Researcher: The target is a response regulator from Pedobacter, possibly just one domain of it, with this sequence: MRKVLIIEDDIDILNVMTTILKDSYHVLPISSPRQWKNDVEEFQPDIAIIDVHLGDEDGINICRELKSNSKTSHIKLVVTSALVIQPERLKEYCDAYLEKPFEIDNFTEIIEDVQLK

The starting design is a 70-residue minibinder: SYRAAYKRYQLVQLRHFQTKQALEADRGGENRADLEAELKRLSVEKVITRAEHDKAKAEYLAEMARLRRQ

Modeller: All structures and effects on binding here are computed estimates, and none has been tested by experiment.

Researcher: The first round changes the binder's tyrosine 9 to phenylalanine and phenylalanine 17 to isoleucine. Tyr9 rests on target Pro101 and hydrogen-bonds to Glu103, while Phe17 lies against target Ile20 and Ile104. What happens?

Modeller: Predicted binding is greatly reduced. The binder has no reliable placement on the target, so there are no new contacts to interpret. A hydroxyl and an aromatic ring disappear together, and this round cannot separate their effects.

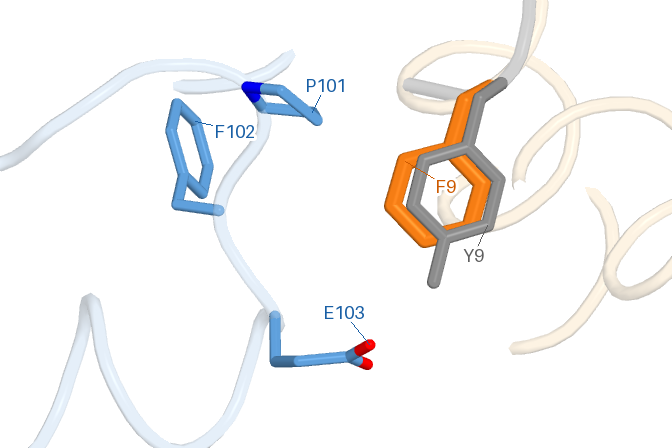
Tyrosine 9 to phenylalanine near target Pro101, Phe102 and Glu103, with the old side chain gray, the new one orange and target residues blue. Here and below, any dashes link polar atoms that lie close in one sampled model; the description keeps to bonds found in a majority of the models.

Researcher: Back on the starting design, what about tyrosine 9 to methionine alone, at that Pro101 and Glu103 site?

Modeller: Predicted binding is essentially unchanged, so the starting design stays. Met9 still covers Pro101. The binder's Gln13 moves its hydrogen bond from the backbone of target Phe102 to Glu103, perhaps making up for the missing hydroxyl.

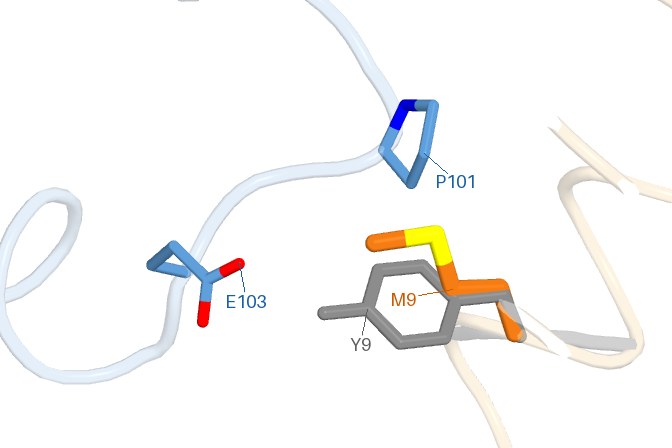
Tyrosine 9 to methionine, with target Pro101 and Glu103.

Researcher: The binder's Tyr2 touches target Ala82 and hydrogen-bonds to its backbone. How does tyrosine 2 to methionine fare?

Modeller: The predicted effect is neutral. Met2 only grazes target Leu83, which suggests the Ala82 contacts contribute little.

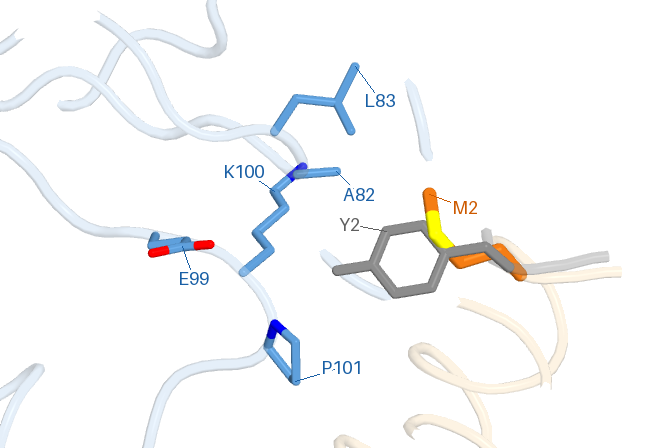
Tyrosine 2 to methionine, near target Ala82 and Leu83.

Researcher: And tyrosine 2 to leucine, in place of those same Ala82 contacts?

Modeller: Computed binding again holds level, although Leu2 makes no lasting contact with the target. This position looks peripheral, and Tyr2 stays.

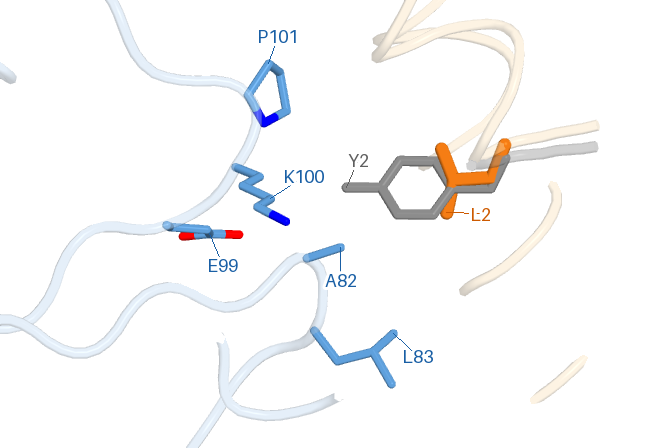
Tyrosine 2 to leucine, near target Ala82 and Leu83.

Researcher: Next is tyrosine 9 to serine, a much smaller residue where the ring meets target Pro101 and Glu103.

Modeller: Predicted binding is about the same. Ser9 touches Pro101 without bonding to Glu103, so neither the ring nor that hydrogen bond seems essential. Nothing is carried forward.

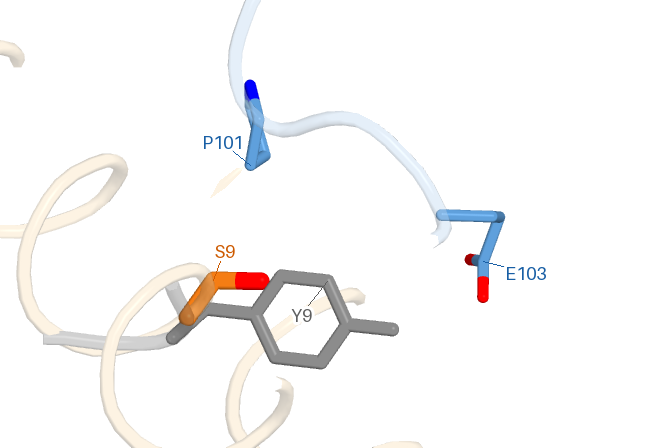
Tyrosine 9 to serine, with target Pro101 and Glu103.

Researcher: The binder's Arg3 sits close to target Lys100, and both are positive. What does arginine 3 to glutamine do?

Modeller: It leaves computed binding much as it was, and Arg3 remains. Gln3 just brushes target Asp10. Any repulsion was probably mild, since flexible charged side chains can move apart in water.

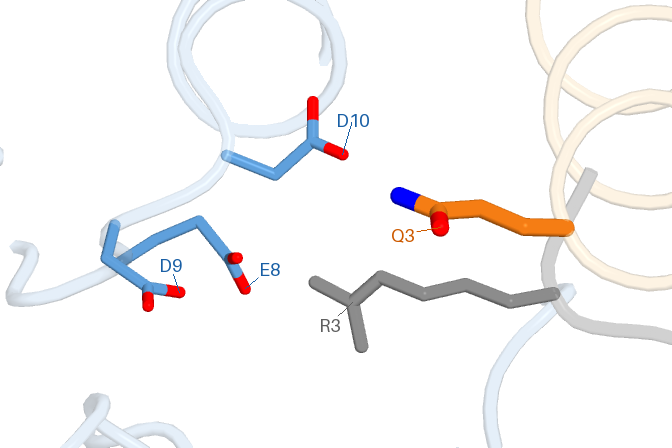
Arginine 3 to glutamine, near target Glu8, Asp9 and Asp10.

Researcher: What about leucine 11 to valine? The binder's Leu11 leans on target Asp12.

Modeller: Computed binding goes down, so the change is dropped. Val11 no longer covers Asp12 and scarcely reaches target Val16. Valine is shorter, and its branch next to the backbone suits a helix less well; either could contribute.

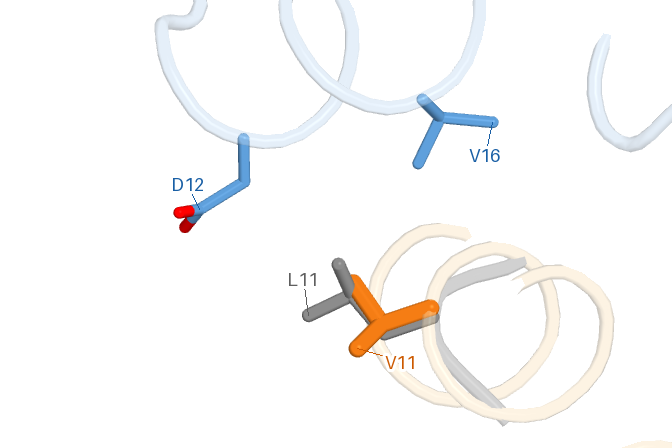
Leucine 11 to valine, with target Asp12 and Val16.

Researcher: Now phenylalanine 17 to valine, where the binder's ring spans target Ile20 and Ile104.

Modeller: The predicted effect is negative. Val17 reaches only Ile104, and the binder's Tyr2 loses its hydrogen bond to target Ala82. Valine seems too small to bury this hydrophobic patch, so Phe17 stays.

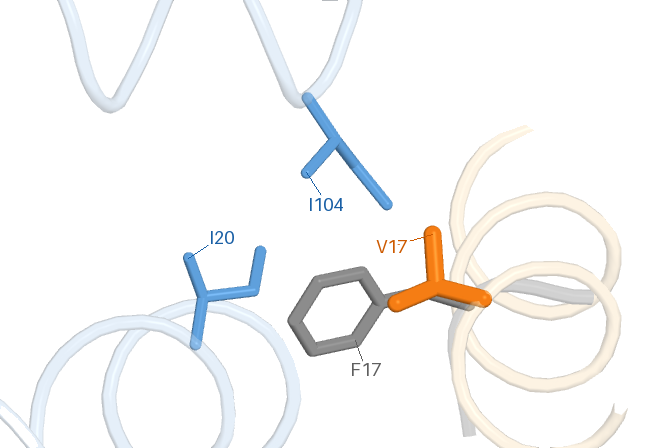
Phenylalanine 17 to valine, with target Ile20 and Ile104.

Researcher: The binder's Gln10 nestles among target Ile13, Val16, Pro101 and Phe102, hydrogen-bonding to the Phe102 backbone. How about glutamine 10 to tyrosine?

Modeller: That is predicted to diminish binding, and it is set aside. Tyr10 keeps the backbone bond but loses Val16. New contacts form elsewhere, yet the binder's Tyr2 and Tyr6 let go of target Ala82, and its Lys7 loses a salt bridge to target Asp10. A bulky ring in this central spot may disturb how its neighbours sit.

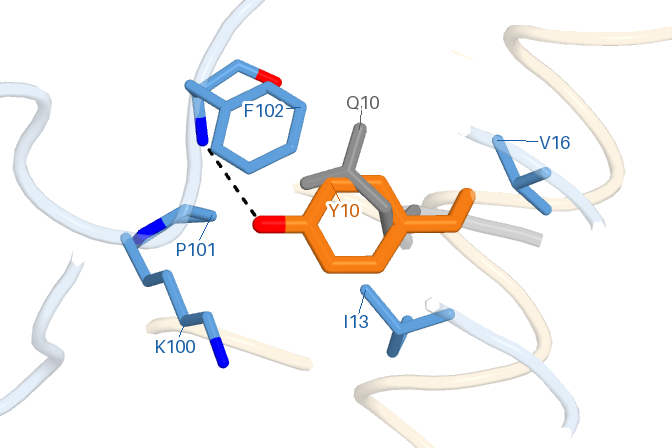
Glutamine 10 to tyrosine, among target Ile13, Val16, Pro101 and Phe102.

Researcher: This round pairs leucine 14 to phenylalanine with tyrosine 60 to histidine. Leu14, on the binder's first helix, contacts target Val16 and Thr19. Tyr60, on its second, contacts target Leu83.

Modeller: Predicted binding is improved, and this becomes the best design so far, carrying both changes. Phe14 keeps Val16 and Thr19 and extends to Ile20, while His60 only skims Leu83. Wider coverage of the target's hydrophobic helix face is a plausible reason, but neither change can be credited alone.

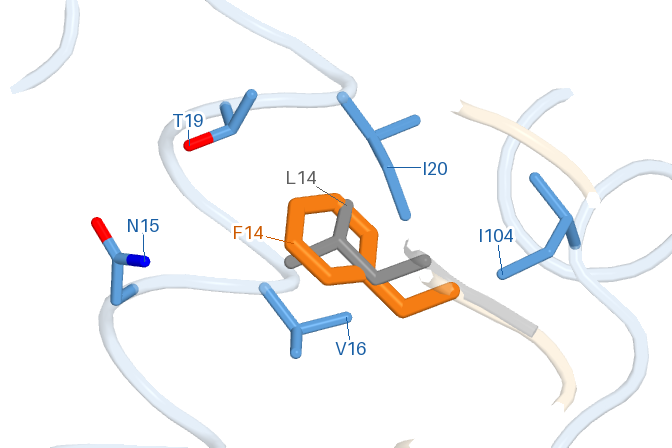
Leucine 14 to phenylalanine, with target Val16, Thr19 and Ile20.

Researcher: On that design, take lysine 7 to methionine with leucine 11 to arginine. Lys7 forms salt bridges with target Asp10 and Asp12, and Leu11 now lightly touches target Asp12 and Val16.

Modeller: Computed binding goes down sharply, and neither change is kept. Met7 lies against target Asp12 and Ile13, and Arg11 pairs with Asp12, leaving Asp10 without its salt bridge. The binder's Tyr2 and Tyr6 also lose some packing. Moving the positive charge one helical turn along may serve the acidic pair poorly, though the two changes share the result.

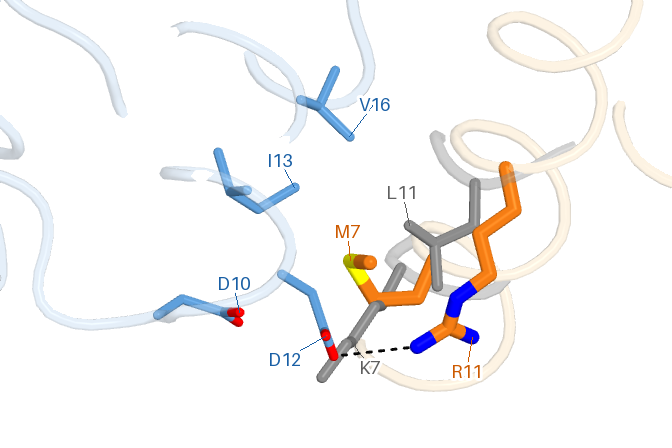
Lysine 7 to methionine and leucine 11 to arginine, with target Asp10, Asp12, Ile13 and Val16.

Researcher: What if Lys7 stays, and the only change is leucine 11 to lysine, at that light contact with target Asp12 and Val16?

Modeller: The predicted effect is strongly negative, so Leu11 remains. Lys11 forms a salt bridge with Asp12, but Lys7 loses its own contact there. The lysines appear to compete for one partner, so the new salt bridge merely displaces an existing one.

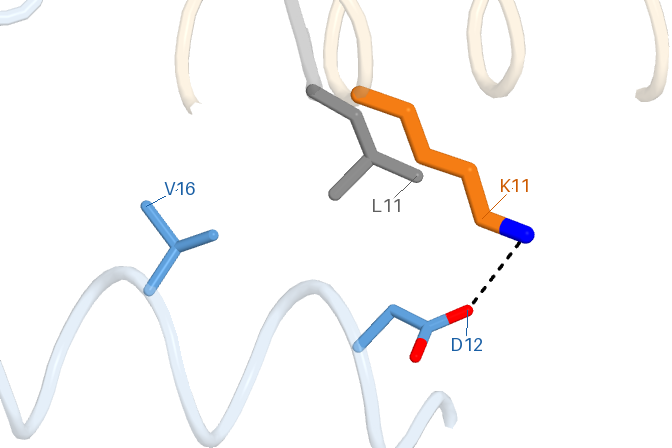
Leucine 11 to lysine, with target Asp12 and Val16.

Researcher: Next come glutamine 10 to tyrosine and phenylalanine 17 to methionine together. Here Gln10 contacts target Ile13, Pro101 and Phe102, with its backbone bond, and Phe17 covers target Ile20 and Ile104.

Modeller: Predicted binding is heavily reduced, and the pair is dropped. The binder shifts on the target. Tyr10 touches Ile13, Val16, Phe102 and Ile104 but gives up Pro101 and the backbone bond, while Met17 hardly meets its isoleucines. Both positions were sensitive to earlier single changes, so both may contribute.

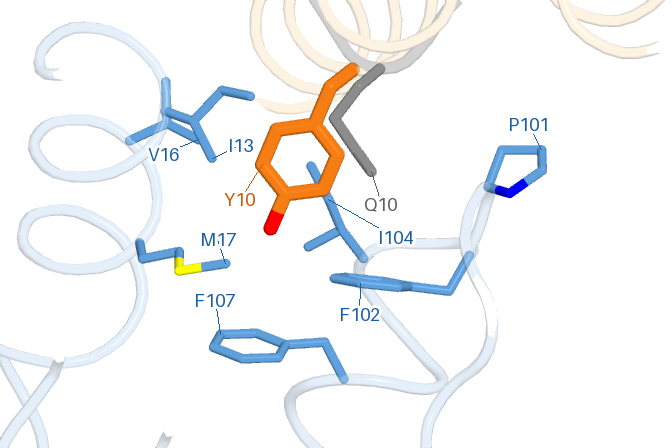
Glutamine 10 to tyrosine, near target Ile13, Val16, Phe102 and Ile104.

Researcher: The binder's Tyr6 lies across target Ala82, Lys100 and Pro101. What comes of tyrosine 6 to alanine?

Modeller: Computed binding goes up, and Ala6 joins Phe14 and His60 in the best design so far. Ala6 touches only Pro101. The binder's Lys57 gains contact with target Leu83, while its Tyr2 loses packing against Ala82. The contacts alone don't explain the gain. Possibly the ring crowded these target loops, and alanine also favors a helix.

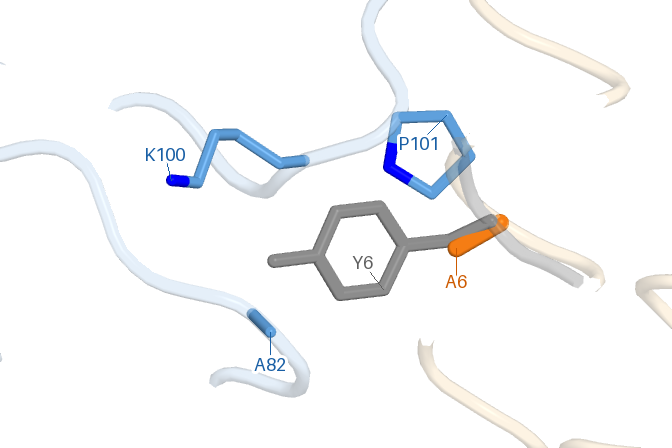
Tyrosine 6 to alanine, with target Ala82, Lys100 and Pro101.

Researcher: From there, what about phenylalanine 17 to lysine, facing target Ile20 and Ile104?

Modeller: It is predicted to diminish binding severely, and it is not kept. The binder adopts a different pose, with Lys17 touching target Ile13 and forming salt bridges to Asp10 and Asp12. A charge is costly to bury against isoleucines, which probably explains why the original arrangement is abandoned.

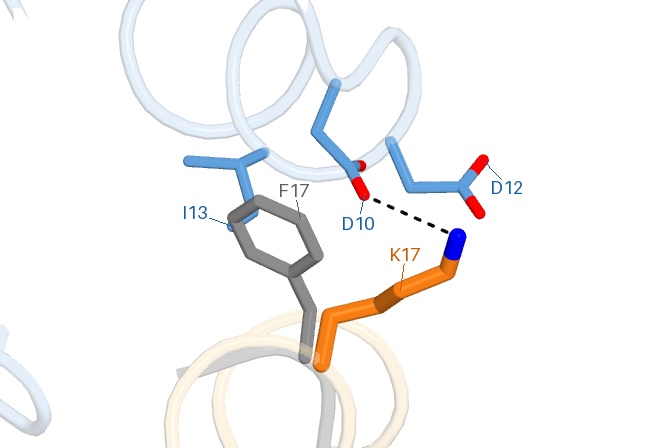
Phenylalanine 17 to lysine, with the old binder laid onto the new pose beside target Asp10, Asp12 and Ile13.

Researcher: And phenylalanine 17 to tryptophan, against the same two isoleucines?

Modeller: The predicted effect is positive, so Trp17 enters the best design so far. It keeps Ile20 and Ile104 and adds target Thr19, although the binder's His60 loses touch with target Leu83. The broader ring likely buries more of the patch, which fits the poor showing of smaller or charged residues here.

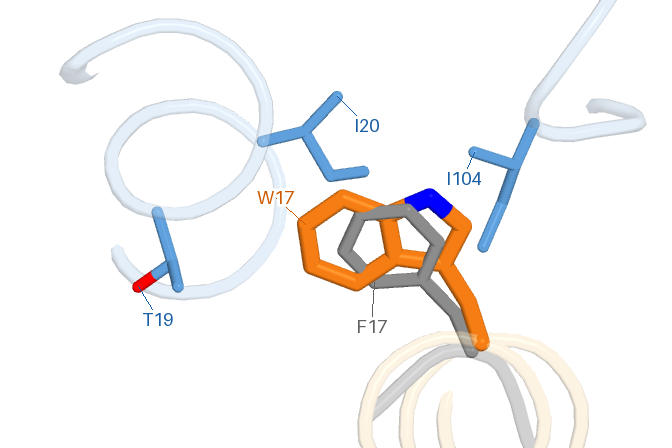
Phenylalanine 17 to tryptophan, with target Thr19, Ile20 and Ile104.

Researcher: On the binder's second helix, His53 rests against target Pro101. How does histidine 53 to threonine compare?

Modeller: Predicted binding is effectively unchanged, and His53 stays. Thr53 makes only a glancing contact with Pro101, perhaps tolerated because the first helix already covers that proline.

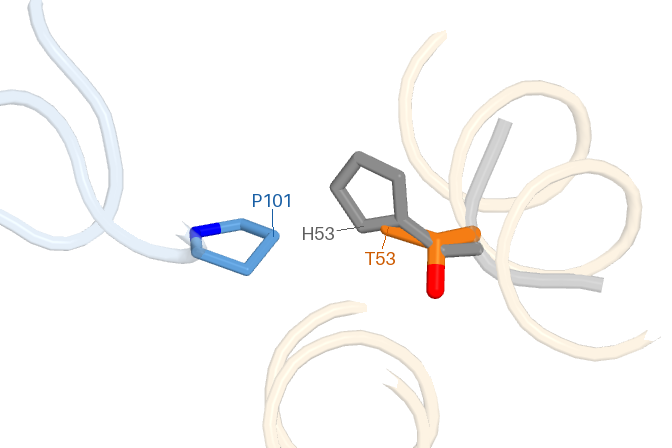
Histidine 53 to threonine, with target Pro101.

Researcher: What about tyrosine 9 to isoleucine? Tyr9 still sits on target Pro101 and hydrogen-bonds to Glu103.

Modeller: Computed binding goes down steeply, so Tyr9 is retained. Ile9 touches Pro101, the binder's Gln13 switches its bond from the Phe102 backbone to Glu103, and Trp17 loses target Thr19. Methionine caused the same switch at no cost, and serine also lacked the Glu103 bond, so those differences don't explain the drop. Isoleucine's branching may fit this helix position badly, or the intervening changes may have made the site less forgiving.

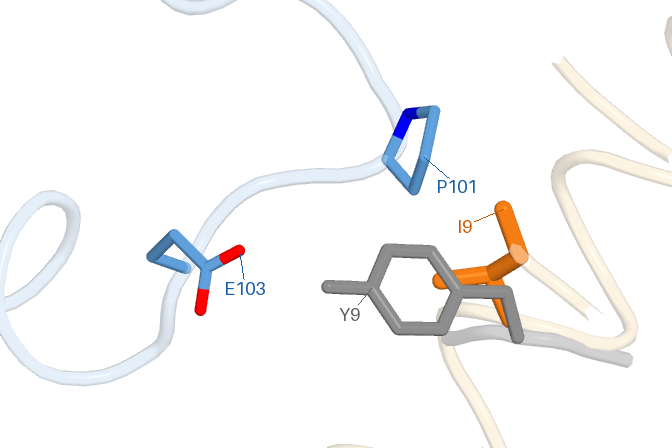
Tyrosine 9 to isoleucine, with target Pro101 and Glu103.

Researcher: Which design is best overall?

Modeller: The one with Ala6, Phe14, Trp17 and His60. Its modelled interface is confident, and its predicted binding is greatly improved over the start. Its sequence is: SYRAAAKRYQLVQFRHWQTKQALEADRGGENRADLEAELKRLSVEKVITRAEHDKAKAEHLAEMARLRRQ

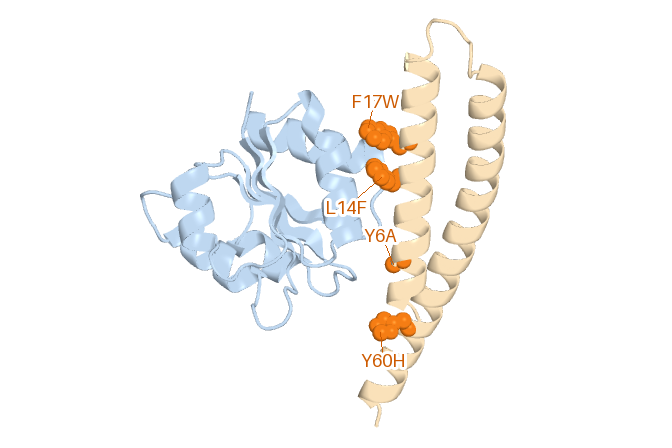
The whole final complex, with the target pale blue, the binder pale orange and the side chains that differ from the start as orange spheres.

Researcher: So what does this target want from a binder?

Modeller: The predictions favor a helix that lays large aromatic side chains over the target's Val16, Thr19, Ile20 and Ile104. Tryptophan does best at binder position 17, and phenylalanine fits at 14, though it arrived together with His60. In the centre, the predictions favor glutamine over tyrosine at 10, with Gln10 and Gln13 bonding to the backbone of target Phe102. They also favor keeping Lys7 paired with target Asp10 and Asp12, leucine beside it at 11, and a small alanine at 6 against target Pro101.

Binder positions 2, 3 and 53 look tolerant, and Lys57's salt bridge to target Glu99 persists but was never varied. The changes to avoid, by these predictions, are a small or charged residue at 17, a competing positive charge at 11, and side chains branched next to the backbone, such as valine at 11 or isoleucine at 9.